# Side-chain replacements in a minibinder against Vairimorpha calmodulin

Target, calmodulin from Vairimorpha: MENAERFSKVFQLFVDSPSETVPKEELYNLFSHSGFSLTDESLENLKNKCPENGLPFNEYLIQCEELEKEEISREELQKCLESLCPDNSGFLDANTLINTLSTGKYSLGENELEEMLRLINPDANGKVSIVYLLSLIYNKN

Starting binder: RRRRRRRPPPSSPEDFALAELRRRLFLELYRLVARERLGVRDPEGMAIVDVVAFEAMESGGPQMSAEAFLDAVRRALAAA

This is the structural model for those sequences.
């Protein structure tokens, strides 16, 4: 699977040698750095499956695969984006999108906002295509 | 486990979907910034980009600038 190299690199950050294991206390950080949003229940389930000596690499990959099955689908994300588009035009107001996503501790600094606006490339009316956004997420590279 | 949860867990399925949307969009935007500004293309380099992006999103204090993110990626690539 294409994500295996990324997962291998992440795991290597938590161990000193390839045969080592990651202790239960580090599982939140391990899977968060792998790209997963853990609920308290998901974390406790991972801890309950973790061997006494810690989580080895092969089990880490199995749990990554299971967590990937629970990630948001393209269809679910599209529906979320469409809910931000009240006229059903297929275009989002860029400022509305950014304000919706930039709440609490995720607030964007001015320079980061400029970089994101440059990359999502709103048109002259400040609109960004939903199809374009989905292609960034699911058809990347 | 005094847990550095930077964001409270979502309280409903709709809140979970919004949180996942946020994480996916920010990850892709950080990846594009690294690809365009640093030219990272190989799988090992992109794995490092992902780790730095996830750390930026998890630690969450004052906003991380694009320049700070790129500097962190440069340091991580050099250490690898």
């Amino acid at each position: 699977m294409e994500n295996a190299e990324r997962f291998s690199k992440v795991f290597q950050l938590f161990v000193d040698s390839p045969s080592e294991t990651v202790p239960k206390e580090e599982l939140y950080n391990l899977f968060s750095h792998s790209g997963f949003s853990l609920t308290d229940e998901s974390l406790e389930n991972l801890k309950n499956k973790c061997p006494e000596n810690g989580l080895p690499f092969n089990e880490y990959l199995i749990q990554c695969e299971e967590l990937e099955k629970e990630e948001i689908s393209r269809e679910e994300l599209q529906k979320c984006l469409e809910s931000l588009c009240p006229d059903n035009s297929g275009f989002l107001d860029a400022n509305t999108l950014i304000n919706t996503l930039s709440t609490g501790k995720y607030s964007l600094g001015e320079n980061e906002l400029e970089e994101m606006l440059r990359l999502i490339n709103p048109d002259a009316n400040g609109k960004v295509s939903i199809v374009y956004l989905l292609s960034l997420i699911y058809n990347k590279n | 486990r005094r847990r550095r949860r930077r964001r409270p867990p979502p309280s409903s399925p709709e809140d979970f979907a919004l949180a996942e949307l946020r994480r996916r969009l920010f990850l892709e935007l950080y990846r594009l910034v690294a690809r365009e500004r640093l030219g990272v293309r190989d799988p090992e380099g992109m794995a490092i980009v992902d780790v730095v992006a996830f750390e930026a999103m998890e630690s969450g204090g004052p906003q991380m600038s694009a320049e700070a993110f790129l500097d962190a990626v440069r340091r991580a690539l050099a250490a690898a």

All structures and binding effects were computed rather than measured.

## The second helix and other sites

Binder replacements Arg31Glu and Phe54Asp greatly weakened predicted binding relative to the incumbent, the best design so far and here the starting one. Arg31, in the first helix, had lain near the like-charged target Arg6, while Phe54, in the second, had packed against target His33, Ser34 and Gly35. The variant could not be placed reliably on the target and was discarded.

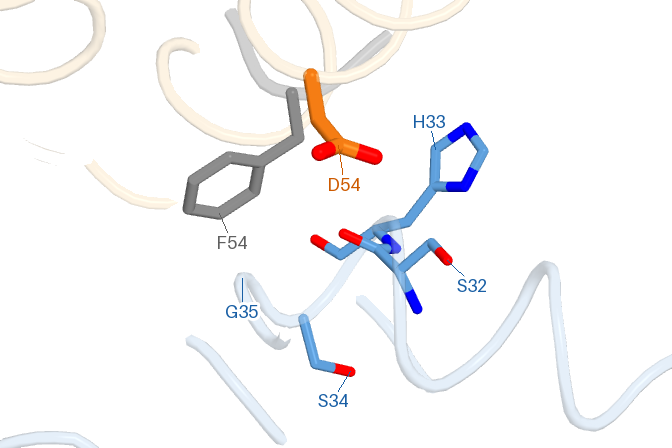
Phe54Asp near target Ser32, His33, Ser34 and Gly35, overlaid on the earlier pose, with the old side chain gray, the new one orange and target residues blue. Only one of the repeated predictions is pictured each time, with dashes for its possible hydrogen bonds; the text follows the consensus of the predictions, so the two can differ.

The predicted effect of Phe54Asp alone was strongly detrimental. Again no dependable binding mode emerged, so this replacement was enough to account for the previous loss. A small, charged carboxylate was probably a poor substitute for a ring covering a largely uncharged surface.

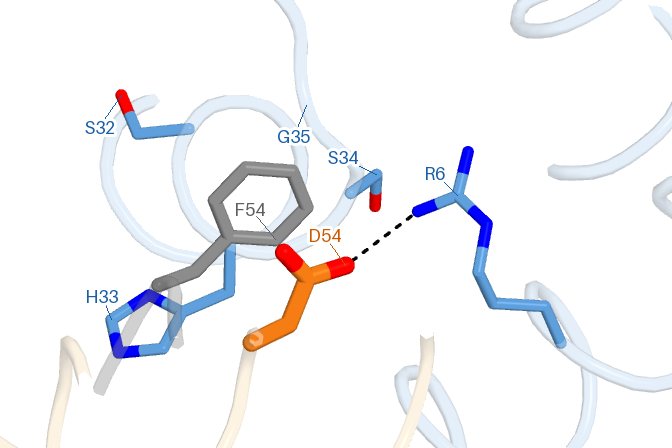
Phe54Asp with target Arg6, Ser32, His33, Ser34 and Gly35.

With Arg35Ile and Gln63Phe, predicted binding held steady. Binder position 35, in the first helix, made no lasting contact with either side chain. In the binder's loop, Gln63 had rested on target Ser107, whereas the phenylalanine packed on Leu108. Binder Ile48 also lost contact with target Lys9. The new hydrophobic contact brought no net gain, and the incumbent stayed.

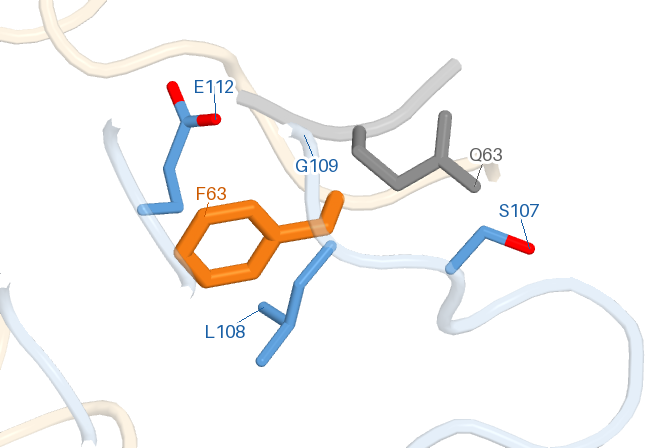
Gln63Phe with target Ser107, Leu108, Gly109 and Glu112.

Relative to the incumbent, Tyr30Glu with Pro43Ile worsened modelled binding. Binder Tyr30, in the first helix, had made no steady target contact, and Pro43, in the second, had only grazed target Glu5. The variant's placement was uncertain. Those sparse contacts did not explain the loss, and neither replacement was kept.

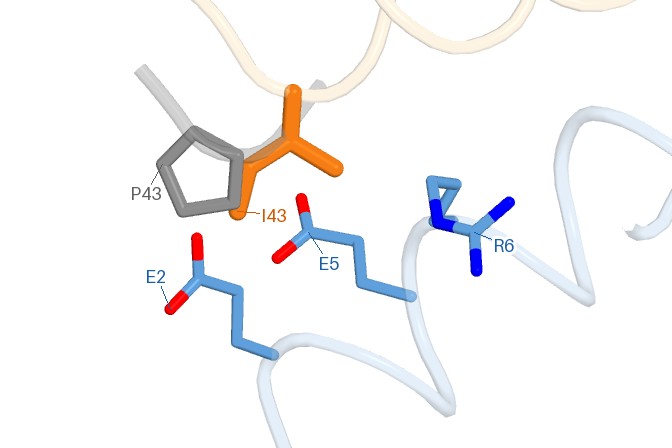
Pro43Ile with target Glu2, Glu5 and Arg6.

When Glu28Asp and Phe54Asp were applied, binding was expected to weaken sharply. Binder Glu28, in the first helix, had only brushed target Leu136 and Lys140. Like the other Asp54 variants, this one had no reliable placement, so it revealed little about position 28.

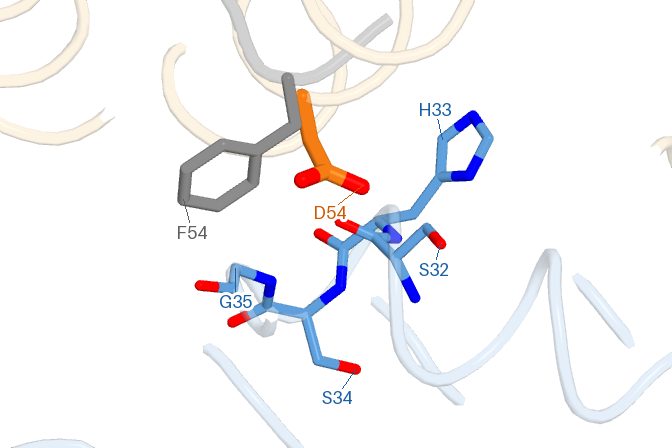
Phe54Asp, overlaid on the earlier pose, with target Ser32, His33, Ser34 and Gly35.

## The first helix and the target's C-terminal region

The variant carrying Phe26Leu and Glu28Asp was predicted to be on a par with the incumbent. In the binder's first helix, Phe26 had packed on target Leu101, Tyr106, Leu108 and Met116, while the smaller leucine only skimmed the last two. Asp28 kept the negative charge and made glancing contacts with target Leu119, Leu136, Ile137 and Lys140. The thinner packing was tolerated, but the pair was not adopted.

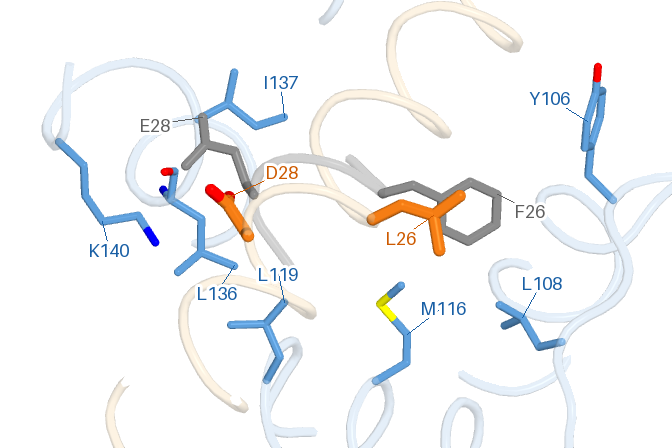
Phe26Leu and Glu28Asp with target Tyr106, Leu108, Met116, Leu119, Leu136, Ile137 and Lys140.

Glu28Gln greatly strengthened predicted binding. Where the glutamate had made only marginal contact, the glutamine packed on target Leu119 and Leu136 and hydrogen-bonded to Asn141. A neutral amide is less costly to remove from water than a carboxylate, which probably let it settle against the leucines as neither glutamate nor aspartate had. This variant became the incumbent.

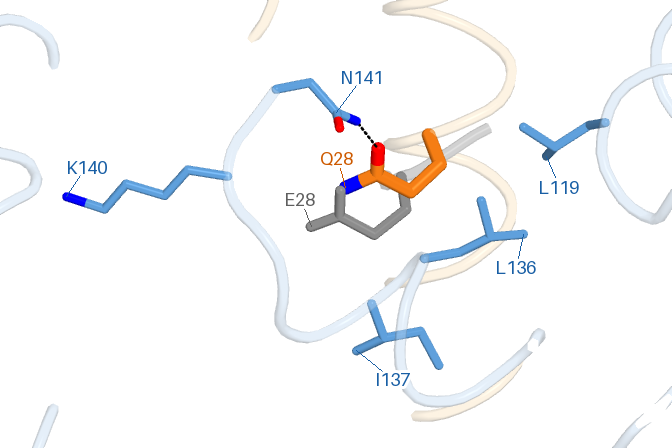
Glu28Gln with target Leu119, Leu136, Ile137, Lys140 and Asn141.

## Sites across the three helices

The modelled effect of Glu55Leu with Ala66Lys was highly unfavorable. Binder Glu55, in the second helix, had packed on target His33. Ala66, in the third, had sat against target Glu112, hydrogen-bonding to it through the backbone. The variant could not be positioned with confidence and was dropped. Lysine may have been too bulky despite its complementary charge, or leucine ill-suited to the histidine, but the two were not tested separately.

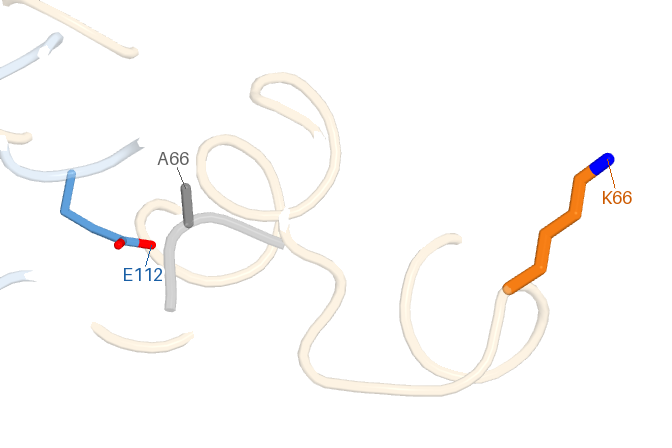
Ala66Lys, overlaid on the earlier pose, with target Glu112.

With Glu20Tyr and Asp50Tyr, predicted binding deteriorated markedly. Binder Glu20, in the first helix, had hydrogen-bonded to target Ser37; the tyrosine bonded to Glu71 instead and kept the packing on Ile72. Asp50, in the second helix, had formed a salt bridge with target Arg6, whereas Tyr50 merely packed on Arg6 and Gly35. Losing either polar anchor could have outweighed the added packing, and the incumbent stood.

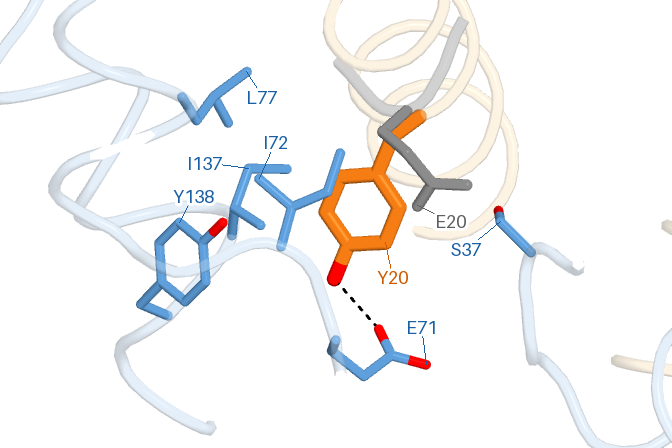
Glu20Tyr with target Ser37, Glu71, Ile72, Leu77, Ile137 and Tyr138.

## The exposed and hydrophobic contacts of the first helix

Relative to the incumbent, Arg3Pro with Leu32Arg improved computed binding. Binder position 3, in the N-terminal tail, made no steady contact before or after. Leu32 had packed on target Leu119, and the arginine extended this packing to Arg118 despite their like charges, presumably through its long aliphatic stem. Binder Gln63 also gained a backbone hydrogen bond with target Lys105. Neither replacement could be credited alone, and both were carried forward.

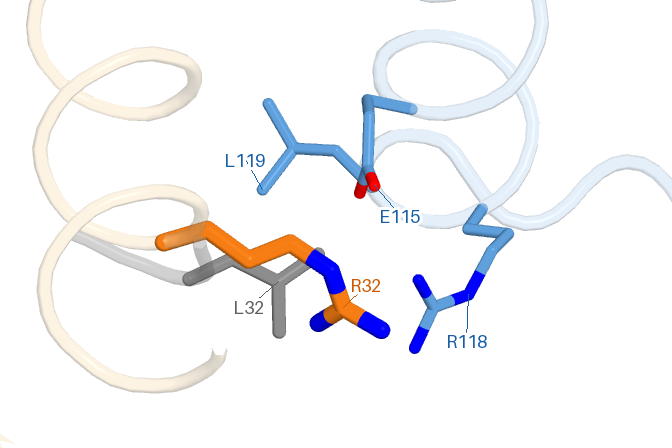
Leu32Arg with target Glu115, Arg118 and Leu119.

When Leu18Tyr and Phe26Leu were introduced, binding was predicted to weaken. Binder Tyr18 kept the leucine's contacts with target Cys80 and Thr100, reached Leu84 and hydrogen-bonded to Ser83. Leu26 retained target Met116 but lost Tyr106 and Leu108, and binder Gln63 and Ala66 also lost contacts. Since Leu26 had been tolerated in an earlier pairing, it could not simply be blamed. The variant was set aside.

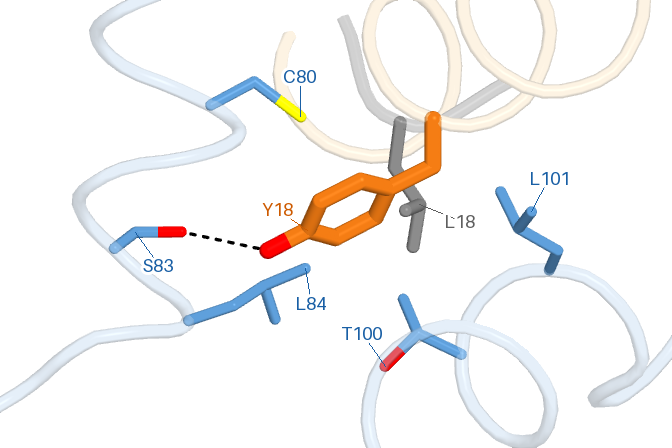
Leu18Tyr with target Cys80, Ser83, Leu84, Thr100 and Leu101.

The Arg32Glu variant was a predicted regression from the incumbent. Although its charge complemented target Arg118, the glutamate made no steady contact, giving up the packing on Arg118 and Leu119. Nonpolar reach, which both leucine and arginine offered, seemed to matter more here than charge pairing, and nearby target Glu115 may have repelled the acid. The binder kept Arg32.

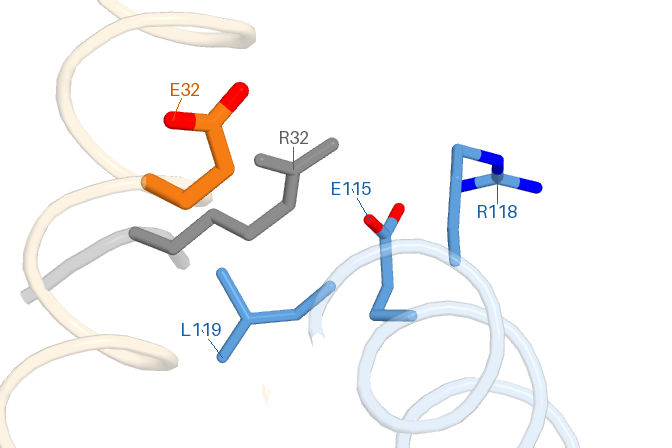
Arg32Glu with target Glu115, Arg118 and Leu119.

## The surface around target Arg6 and His33

Arg31Tyr with Phe54Ile left predicted binding essentially as it was. Binder Tyr31 removed the like-charge approach to target Arg6 but formed no steady contact. Ile54 packed on target Arg6, His33 and Gly35, and binder Pro3 gained contacts with target Leu13, Phe14 and His33. Set beside the aspartate variants, this suggested that position 54 needed hydrophobic bulk but not necessarily a ring. The incumbent was retained.

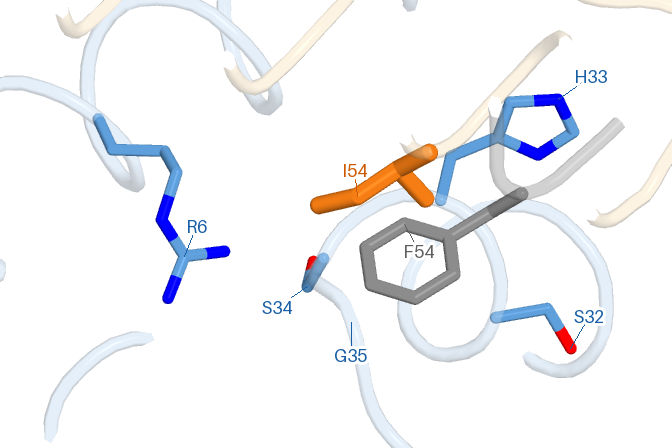
Phe54Ile with target Arg6, Ser32, His33, Ser34 and Gly35.

The computed effect of Asp50Glu with Glu55Asp was neutral. In the incumbent, these binder residues only lightly touched target Arg6 and His33, respectively. Glu50 formed a salt bridge with Arg6, and Asp55 packed against and hydrogen-bonded to His33. Both sites thus accepted either acid, but the closer contacts yielded no evident gain, and the pair was not kept.

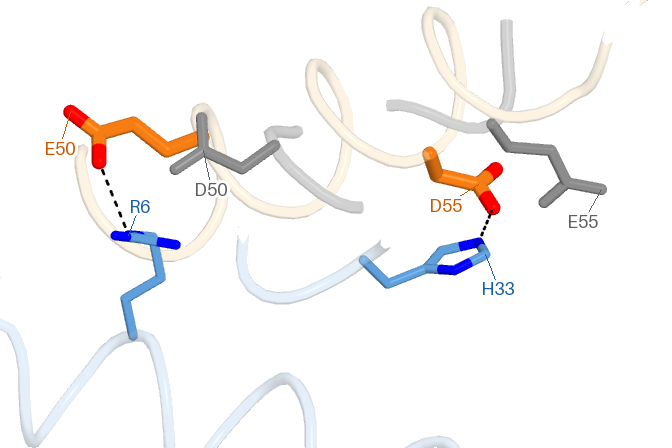
Asp50Glu and Glu55Asp with target Arg6 and His33.

## Leu21 and the positions flanking the binder's loop

With Leu21Thr and Ser59Tyr, modelled binding deteriorated. Binder Leu21, in the first helix, had packed on target Leu81 and Leu101; the shorter, polar threonine only grazed Leu77, Cys80 and Leu81. In the second helix, Ser59 had made a backbone hydrogen bond to target Lys105, whereas the tyrosine bonded to Asn29 and packed on His33. Binder Gln63 also lost its contacts with target Lys105 and Tyr106. An underfilled hydrophobic site or a displaced loop could explain the result, and the variant was rejected.

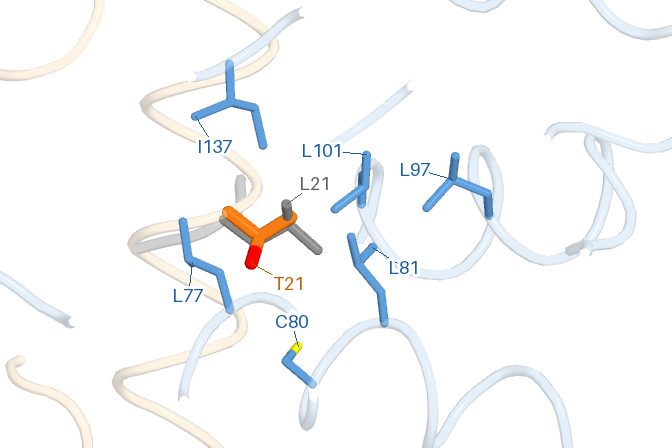
Leu21Thr with target Leu77, Cys80, Leu81, Leu97, Leu101 and Ile137.

Relative to the incumbent, Ser59Arg with Ala66Ser improved predicted binding. Binder Arg59 lost the backbone hydrogen bond to target Lys105 and barely reached that residue. Ser66 preserved the alanine's contacts with target Glu112 and added hydrogen bonds to Glu112 and Glu115. A compact hydroxyl plausibly suited this acidic patch, although its contribution was not isolated. Both replacements were adopted.

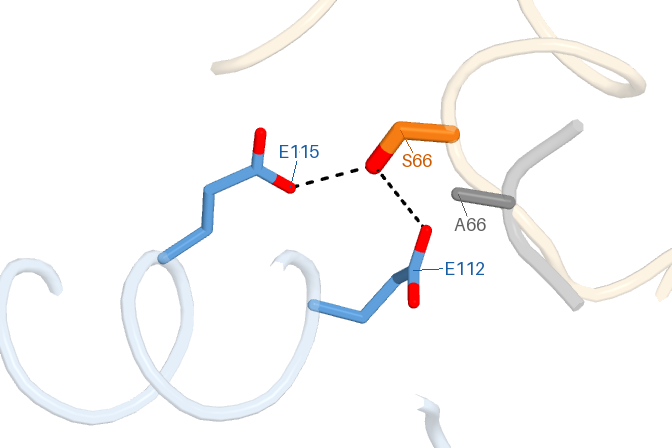
Ala66Ser with target Glu112 and Glu115.

## What the target wants from a binder

The best design carried Arg3Pro, Glu28Gln, Leu32Arg, Ser59Arg and Ala66Ser. It was predicted to bind far better than the starting binder, with a confidently modelled interface.

Final binder: RRPRRRRPPPSSPEDFALAELRRRLFLQLYRRVARERLGVRDPEGMAIVDVVAFEAMERGGPQMSSEAFLDAVRRALAAA

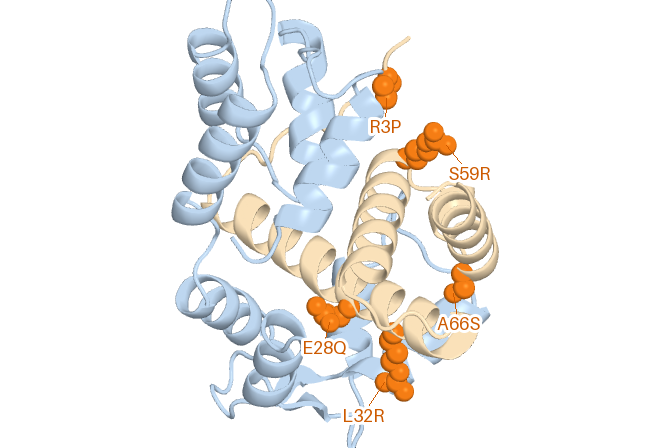
The final complex, with the target pale blue, the binder pale orange and side chains that differ from the start shown as orange spheres.

The predictions favored a hydrophobic face on the binder's first helix, formed by Leu18, Leu21, Leu25, Phe26 and Leu29, against target residues including Cys80, Leu81, Leu101, Met116 and Ile137. Beside it, they favored neutral glutamine over an acid at binder position 28, the clearest single gain, and a side chain long enough to pack on target Leu119 at position 32. In the second helix, position 54 called for a hydrophobic residue against target His33 and Gly35.

Around these contacts, the favored designs kept binder Glu20 bonded to target Ser37, acids at 50 and 55 facing target Arg6 and His33, and a small residue at 66, serine in the best design, beside target Glu112 and Glu115.

The predictions argued most directly against aspartate at binder position 54 and glutamate at 32. Evidence against threonine at 21, tyrosine at 18, 20, 50 or 59, leucine at 55, lysine at 66, glutamate at 30 and isoleucine at 43 came only from paired replacements. Neither extra contacts nor opposite charges alone ensured better predicted binding.